# Reading the interface of a minibinder for an EVE domain protein

The starting design is a 64-residue minibinder that lays two helices against its target, an EVE domain-containing protein from Bacillaceae.

Target sequence: MPQKAYLINTNRSGCPNGRDERDMLANAKCAAYFSPWKEKIKKLQEGDLVFLYSNKRGIIARGVATGVVQAADHEDENGIHWDEEFYMKLYDFDILSSPMPAANICQTAGHKIMFGQTLTPVKAESGKAIWDEITRHYINT

Starting binder: GEEEDIEAYNELAEIKDILYGASQFNQSVVKASESEEAKEVARENIAIIRKIASKVQKRLEELE

Computed backbone of the complex, before any changes:
Amino acid sequence: MPQKAYLINTNRSGCPNGRDERDMLANAKCAAYFSPWKEKIKKLQEGDLVFLYSNKRGIIARGVATGVVQAADHEDENGIHWDEEFYMKLYDFDILSSPMPAANICQTAGHKIMFGQTLTPVKAESGKAIWDEITRHYINT
Amino acid sequence: GEEEDIEAYNELAEIKDILYGASQFNQSVVKASESEEAKEVARENIAIIRKIASKVQKRLEELE
């Protein structure tokens, strides 16, 4: 019943050419890859607020969790496979006009947040504040 | 203190990125190699990486 909020790191720093991040944006989903990281997707329940965080940039997209975890194999543009992806499609998916930087995220949340984990819980009140701030200043601008 | 905790967190986050890259490499061997011996080694490496990554994730959670 209670809505929760999470940051999902897109692994931009650990993934060649930001491939995982681009795939998430192109498919309106959040995702994680390989154990133990992929299992974090299972914590998301329908209705949870989800923010995609790109290392050194900030939040780049947001959506609402559908609650349906799916598994997929991936193949890159060079035919190199990787799999063990768990993903979840997001409702109300918005790509931000510009990234919401870490400093603005923490200021809006009212507390320090560390962004290095695959999935980072955010207090429900802070998640709503971040969502509303994105709507006001980072969408259609 | 807090500064040392931030430095430890950042170091562990960098290690997480390295482990992620190692996972991708070994998975590509499992999927693409013509050598069953190489695939077996890659699967063993993935298992080792999973164990290390779990410890790193636990420590990262403790530092937040």
């Amino acid at each position: 019943m209670p809505q929760k909020a999470y940051l999902i790191n897109t692994n931009r720093s650990g993934c060649p050419n930001g491939r995982d991040e681009r795939d998430m944006l192109a498919n309106a989903k959040c995702a994680a890859y390989f154990s133990p990281w992929k299992e974090k997707i299972k914590k998301l329940q329908e209705g949870d607020l989800v923010f995609l965080y790109s290392n050194k940039r900030g939040i780049i997209a947001r959506g609402v969790a559908t609650g349906v975890v799916q598994a997929a194999d991936h193949e890159d543009e060079n035919g190199i496979h990787w799999d063990e992806e768990f993903y979840m499609k997001l409702y109300d998916f918005d790509i931000l006009s510009s990234p919401m930087p870490a400093a603005n995220i923490c200021q809006t949340a009212g507390h320090k947040i560390m962004f290095g984990q695959t999935l980072t819980p955010v207090k429900a009140e802070s998640g709503k504040a971040i969502w509303d701030e994105i709507t006001r200043h980072y969408i259609n601008t | 203190g807090e500064e040392e905790d931030i430095e430890a967190y950042n170091e562990l986050a960098e290690i997480k990125d390295i482990l992620y890259g190692a996972s991708q490499f070994n998975q590509s061997v499992v999927k693409a190699s013509e050598s069953e011996e190489a695939k077996e080694v890659a699967r063993e490496n993935i298992a080792i990486i999973r164990k290390i990554a779990s410890k790193v994730q636990k420590r990262l959670e403790e530092l937040e």

On the binder's first helix, Tyr9 meets the target loop around Met114 and Gly116, while Tyr20 settles among the target's Asn11, Tyr33, Phe34 and Trp37. On the second, Ala53 rests against the target's Pro36 and Trp37, and Glu61 pairs with target Lys40. All structures here are models, and every effect on binding is a computed estimate that no experiment has checked.

## 1. What does arginine do in place of the binder's Gln24?

Prediction: The variant ranks higher. Glutamine simply lies against target Phe34. Arginine keeps that contact, reaches target Trp82 and forms a salt bridge with target Asp20. These gains apparently outweigh the like charge of nearby target Arg19, and the swap is carried forward.

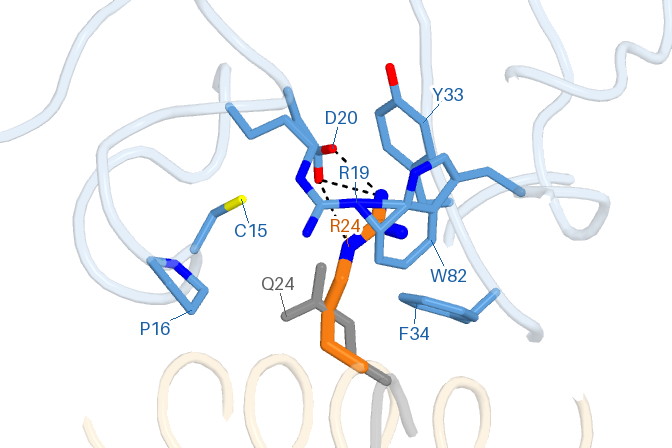
Arginine (orange) in place of binder Gln24 (gray), with target residues including Arg19, Asp20, Phe34 and Trp82 in blue. Each close-up shows one of several predicted models, with close polar atoms joined by dashes; only those that persist from model to model count as bonds in the text.

## 2. How about methionine in place of the binder's new Arg24?

Prediction: Computed affinity falls. Methionine fits against the target's Cys15, Pro16 and Phe34, but gives up the Asp20 salt bridge and the Trp82 contact. Nonpolar packing seems a poor trade for those interactions, so Arg24 stays.

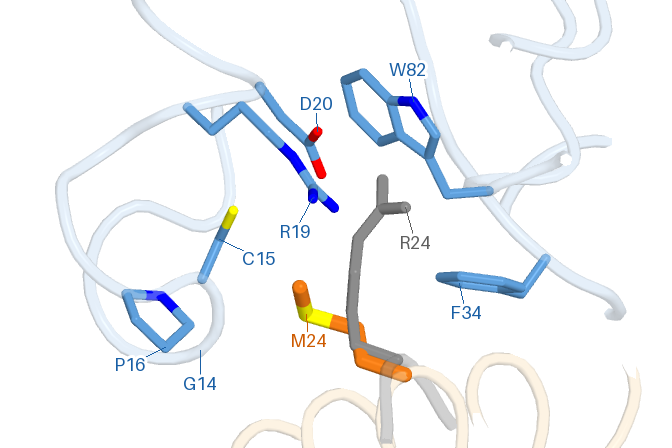
Methionine in place of binder Arg24, near target Cys15, Pro16, Asp20 and Phe34.

## 3. What if the binder has arginine in place of Gln27 and lysine in place of Leu60?

Prediction: The pair ranks far lower. Arg27 exchanges a hydrogen bond to target Asp83 for a salt bridge with target Glu84. Lys60 bonds to the backbone of target Gly116, whereas leucine leans on target Gln117.

Meanwhile, binder Tyr9 loses its hydrogen bonds to that loop's backbone, though it gains a different bond to Gln117. Lysine may be competing with it, but neither swap is tested alone. Both are dropped.

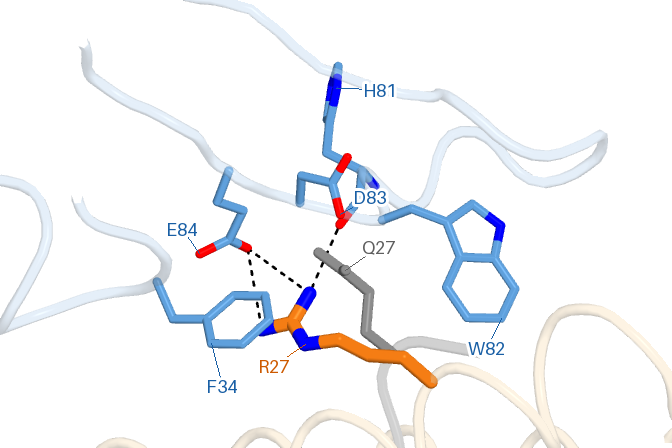
Arginine in place of binder Gln27, beside target Phe34, Trp82, Asp83 and Glu84.

## 4. How does histidine fare in place of the binder's Gln27?

Prediction: This swap is computed to be favorable. Histidine sits against the target's Phe34 and Glu84, giving up glutamine's contact with Trp82 and hydrogen bond to Asp83. Elsewhere, binder Lys16 picks up target Thr118, and binder Gln57 loses a hydrogen bond to target Gln117. A ring may suit the aromatic Phe34, though the contacts offer no clear explanation. His27 joins Arg24 in the best design so far.

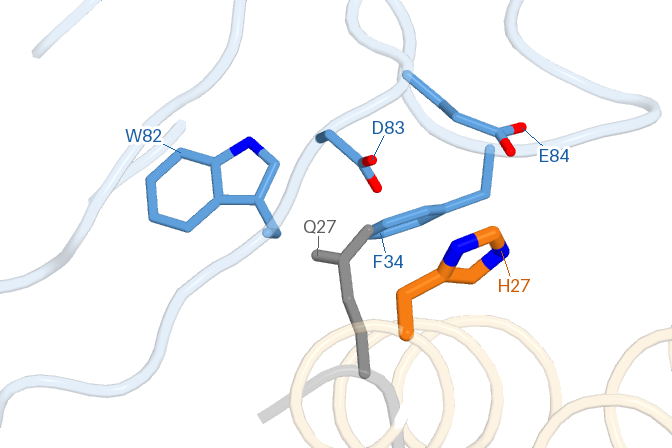
Histidine in place of binder Gln27, with target Phe34, Trp82, Asp83 and Glu84.

## 5. What about tryptophan in place of the binder's Ser23, with asparagine in place of Arg24?

Prediction: Modeled affinity falls sharply. Serine lies against the target's Phe34 and Trp37, whereas the much larger tryptophan meets Tyr33, Phe34 and Glu84. Asparagine hydrogen-bonds to target Arg19 but cannot replace the salt bridge to Asp20, and binder Leu19 parts from target Trp37. Added bulk, lost charge or both could be responsible, and neither swap is kept.

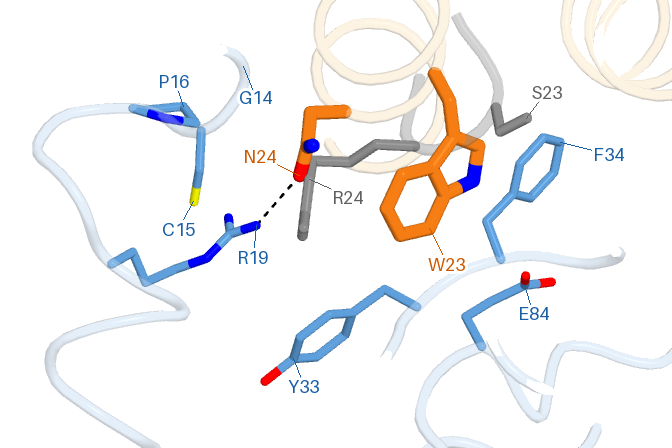
Tryptophan in place of binder Ser23 and asparagine in place of Arg24, near target Pro16, Arg19, Tyr33, Phe34 and Glu84.

## 6. What happens with lysine in place of the binder's Gln57?

Prediction: The variant ranks far lower. In the best design so far, Gln57 rests against target Lys40, so another positive charge here could be repelled. That remains a guess, because the variant cannot be placed reliably on the target. Gln57 stays.

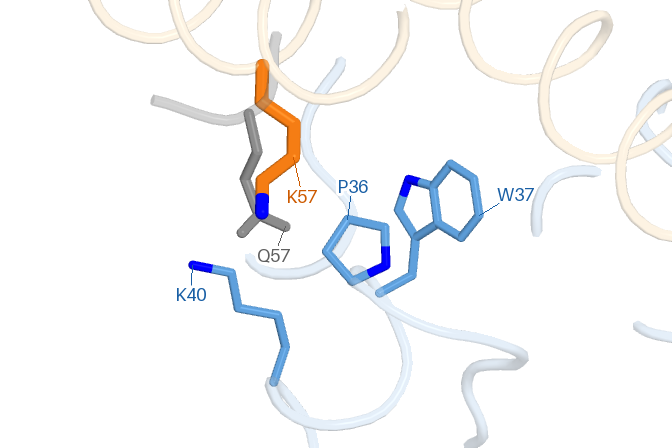
Lysine in place of binder Gln57, overlaid on the earlier design's pose beside target Pro36, Trp37 and Lys40.

## 7. Does isoleucine in place of the binder's Leu19 make a difference?

Prediction: The swap is computed to be unfavorable. Both side chains touch target Trp37, and binder Glu64 even adds packing against target Gln117, so the contacts do not account for the result. Isoleucine branches closer to the backbone and generally suits helices less well, which may contribute. Leucine is retained.

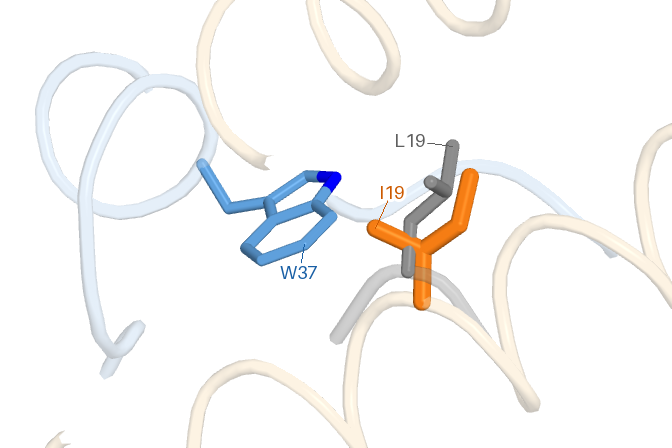
Isoleucine in place of binder Leu19, next to target Trp37.

## 8. What if the binder takes tryptophan in place of Tyr20 and asparagine in place of Glu64?

Prediction: Together they rank lower. Tryptophan still meets the target's Asn11, Tyr33 and Phe34, but loses tyrosine's contacts with Gly14, Cys15 and Trp37 and its hydrogen bond to target Asp20. At the binder's tip, Asn64 only grazes the target's Met114, Gln117 and Thr120, where glutamate hydrogen-bonds to Gln117. This variant alone cannot separate the effects, and both swaps are set aside.

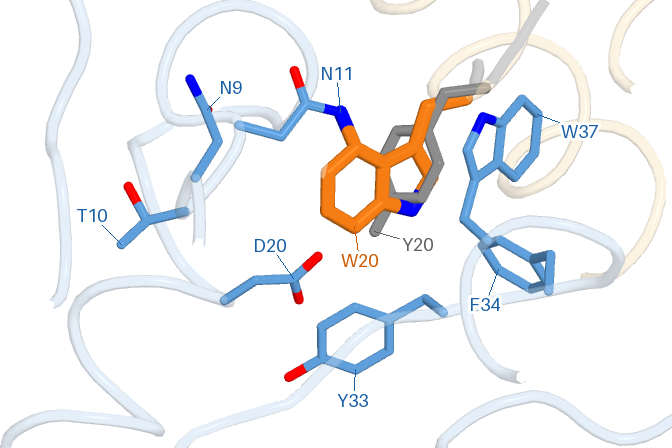
Tryptophan in place of binder Tyr20, among target Asn11, Asp20, Tyr33, Phe34 and Trp37.

## 9. What does tryptophan in place of the binder's Tyr20 do alone?

Prediction: Expected affinity falls steeply. The hydrogen bond to target Asp20 disappears again, as does packing against the target's Gly14, Cys15 and Trp37, despite a new contact with Thr10. The larger ring, with no hydroxyl, appears to fit this site poorly. Tryptophan is thus the likely cause of the previous decline, which Asn64 may have softened. Tyr20 remains.

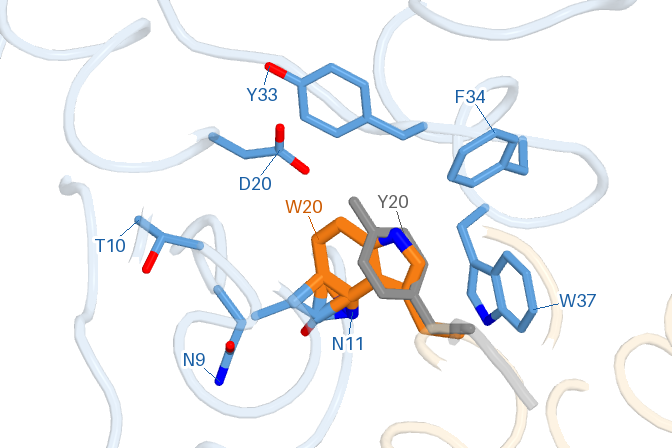
Tryptophan alone in place of binder Tyr20, with target Thr10, Asn11, Asp20, Tyr33 and Phe34.

## 10. How does leucine fare in place of the binder's Ala53?

Prediction: It is computed to be strongly unfavorable. Alanine's methyl group nestles against the target's Pro36 and Trp37, where there is probably little room for more. Modeling gives no trustworthy bound arrangement for the leucine variant, so crowding is only an inference. Alanine stays.

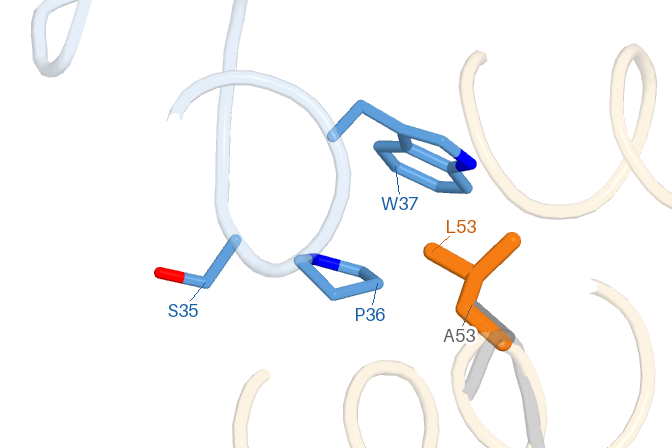
Leucine in place of binder Ala53, superimposed on the earlier design's pose near target Ser35, Pro36 and Trp37.

## 11. What about histidine in place of the binder's Lys31?

Prediction: The ranking is essentially unchanged. Lysine forms a salt bridge with target Asp83. Histidine instead lies against the target's Ile80 and Trp82 and hydrogen-bonds to the latter, while binder Ile6 gains contact with target Met114. The two arrangements seem comparable, and the best design so far keeps Lys31.

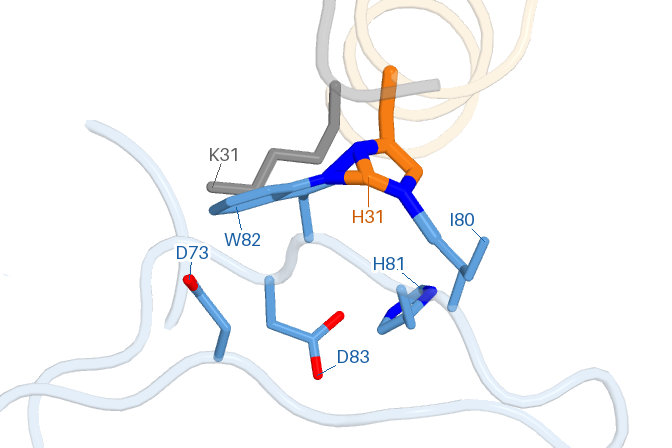
Histidine in place of binder Lys31, beside target Ile80, Trp82 and Asp83.

## 12. What if the binder has glutamate in place of Arg50 and glutamine in place of Glu64?

Prediction: Computed affinity rises. Position 50 touches target Ser35 both before and after its charge reversal. Gln64 preserves the hydrogen bond to target Gln117, adds packing against the target's Met114 and Thr120, and bonds to the Met114 backbone.

Unlike glutamate, glutamine can donate a hydrogen bond to a backbone carbonyl. That is a plausible source of the gain, but neither swap is isolated, so the credit cannot be assigned. Both are carried forward.

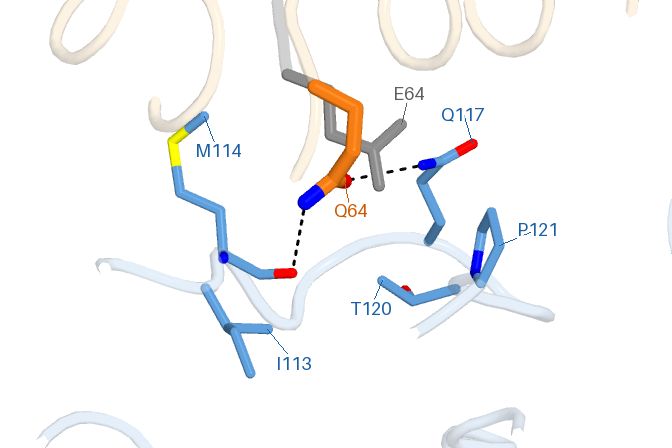
Glutamine in place of binder Glu64, near target Met114, Gln117 and Thr120.

## 13. What happens with tryptophan in place of the binder's Tyr9?

Prediction: This variant ranks far lower. Tyrosine hydrogen-bonds to the backbone of the target's Gly116 and Gln117. Tryptophan lies along the same loop, touching Met114, Phe115 and Gln117, but makes neither bond. Binder Gln64 also loses its bond to the target's Met114 backbone. The loop seems to need a well-placed hydroxyl as well as a ring, and Tyr9 is kept.

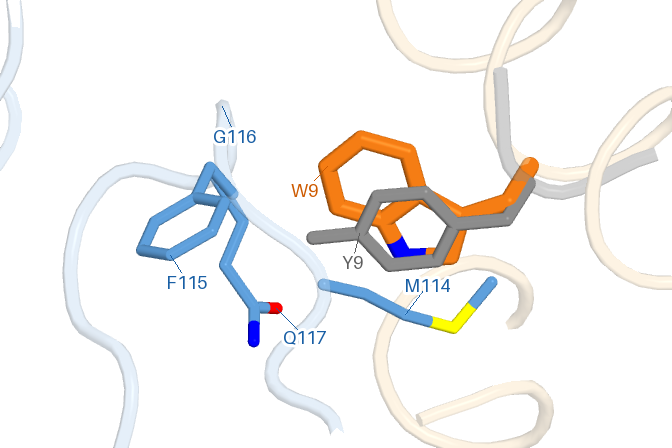
Tryptophan in place of binder Tyr9, along target Met114, Phe115, Gly116 and Gln117.

## 14. How about serine in place of the binder's Tyr20?

Prediction: The swap is computed to be highly unfavorable. Of tyrosine's target partners, serine retains only Trp37, and its hydroxyl presumably cannot reach Asp20. New hydrogen bonds from binder Asp17 to target Ser13 and from binder Arg24 to target His74 evidently do not compensate. Taken with the tryptophan variants, this suggests that tyrosine's shape and reach both matter, and it stays.

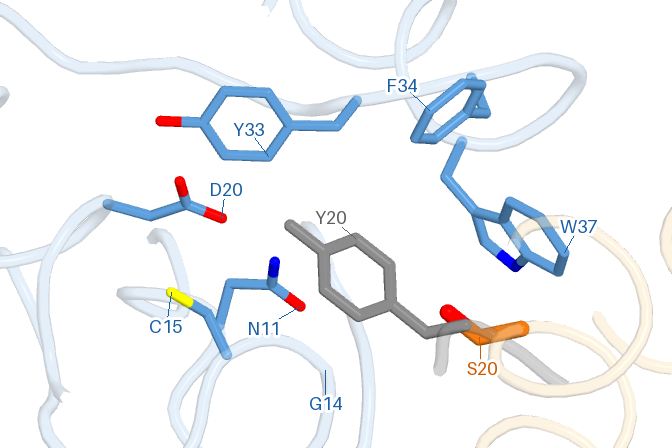
Serine in place of binder Tyr20, among target Asn11, Asp20, Tyr33, Phe34 and Trp37.

## 15. What about serine in place of the binder's Leu19, with phenylalanine in place of Glu61?

Prediction: Modeled affinity falls a long way. The swaps remove both the leucine that rests on target Trp37 and the charge that pairs with target Lys40. Either loss could matter, but the variant's position on the target is too uncertain to read new contacts from. Neither swap is adopted.

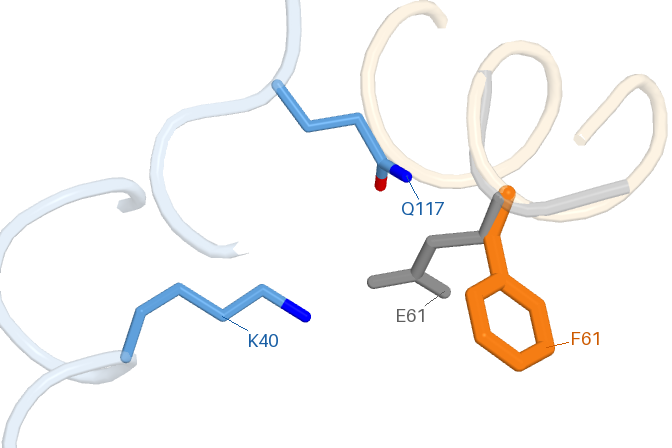
Phenylalanine in place of binder Glu61, overlaid on the earlier design's pose with target Lys40 and Gln117.

## 16. What does threonine do in place of the binder's Tyr9?

Prediction: It ranks far lower. Threonine touches only target Met114 and, despite its hydroxyl, is probably too short to bond to the backbone of Gly116 and Gln117. Binder Gln64 again loses its backbone bond to target Met114, and binder His27 parts from target Glu84. Tyr9 is retained.

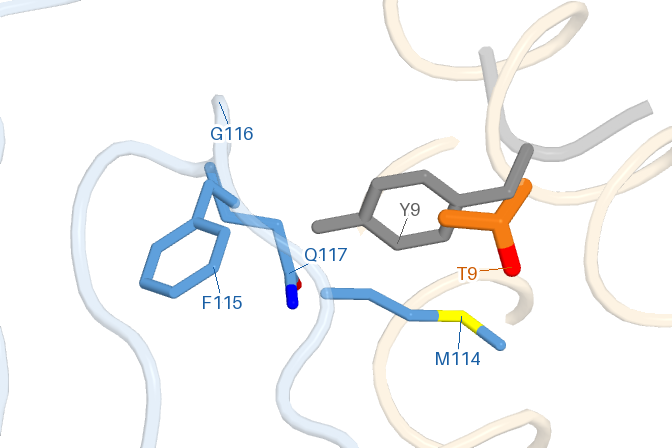
Threonine in place of binder Tyr9, beside target Met114, Phe115, Gly116 and Gln117.

## What this target wants from a binder

The best design overall is variant 12, which carries Arg24, His27, Glu50 and Gln64. It ranks far higher than the start, and its interface is predicted with confidence.

Final binder: GEEEDIEAYNELAEIKDILYGASRFNHSVVKASESEEAKEVARENIAIIEKIASKVQKRLEELQ

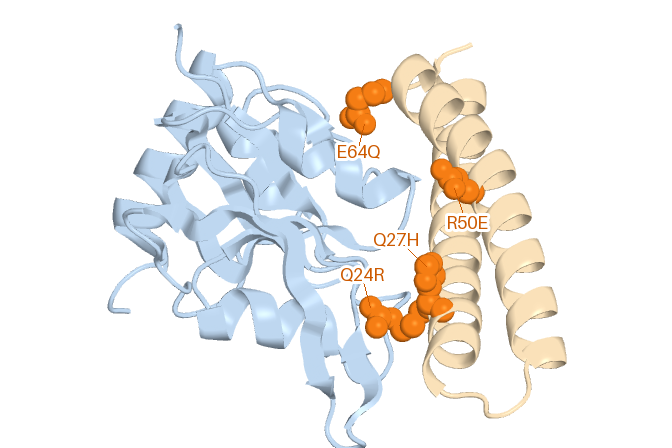
The whole final complex, with the target in pale blue, the binder in pale orange and side chains that differ from the start as orange spheres.

The predictions favor tyrosines at binder positions 9 and 20, each combining ring packing with hydrogen bonding: Tyr9 to the backbone of the target's Gly116 and Gln117, and Tyr20 to target Asp20. Both the larger and the smaller replacements tried rank far lower as single swaps.

Around target Phe34, the models prefer arginine at binder position 24, where it can pair with target Asp20, and histidine at 27. Beside target Trp37, they favor leucine at 19 and a small alanine at 53. Near target Lys40, the preferred design keeps neutral Gln57 and acidic Glu61. Binder Glu50 and Gln64 are favored as a pair, while position 31 accepts lysine or histidine.

The predictions argue against replacing either tyrosine, giving up the salt bridge at 24, using isoleucine at 19, adding bulk at 53 or putting a positive charge at 57. They also disfavor the binder combinations Arg27 with Lys60, Trp23 with Asn24, and Ser19 with Phe61, though each swap's share in those results is unresolved.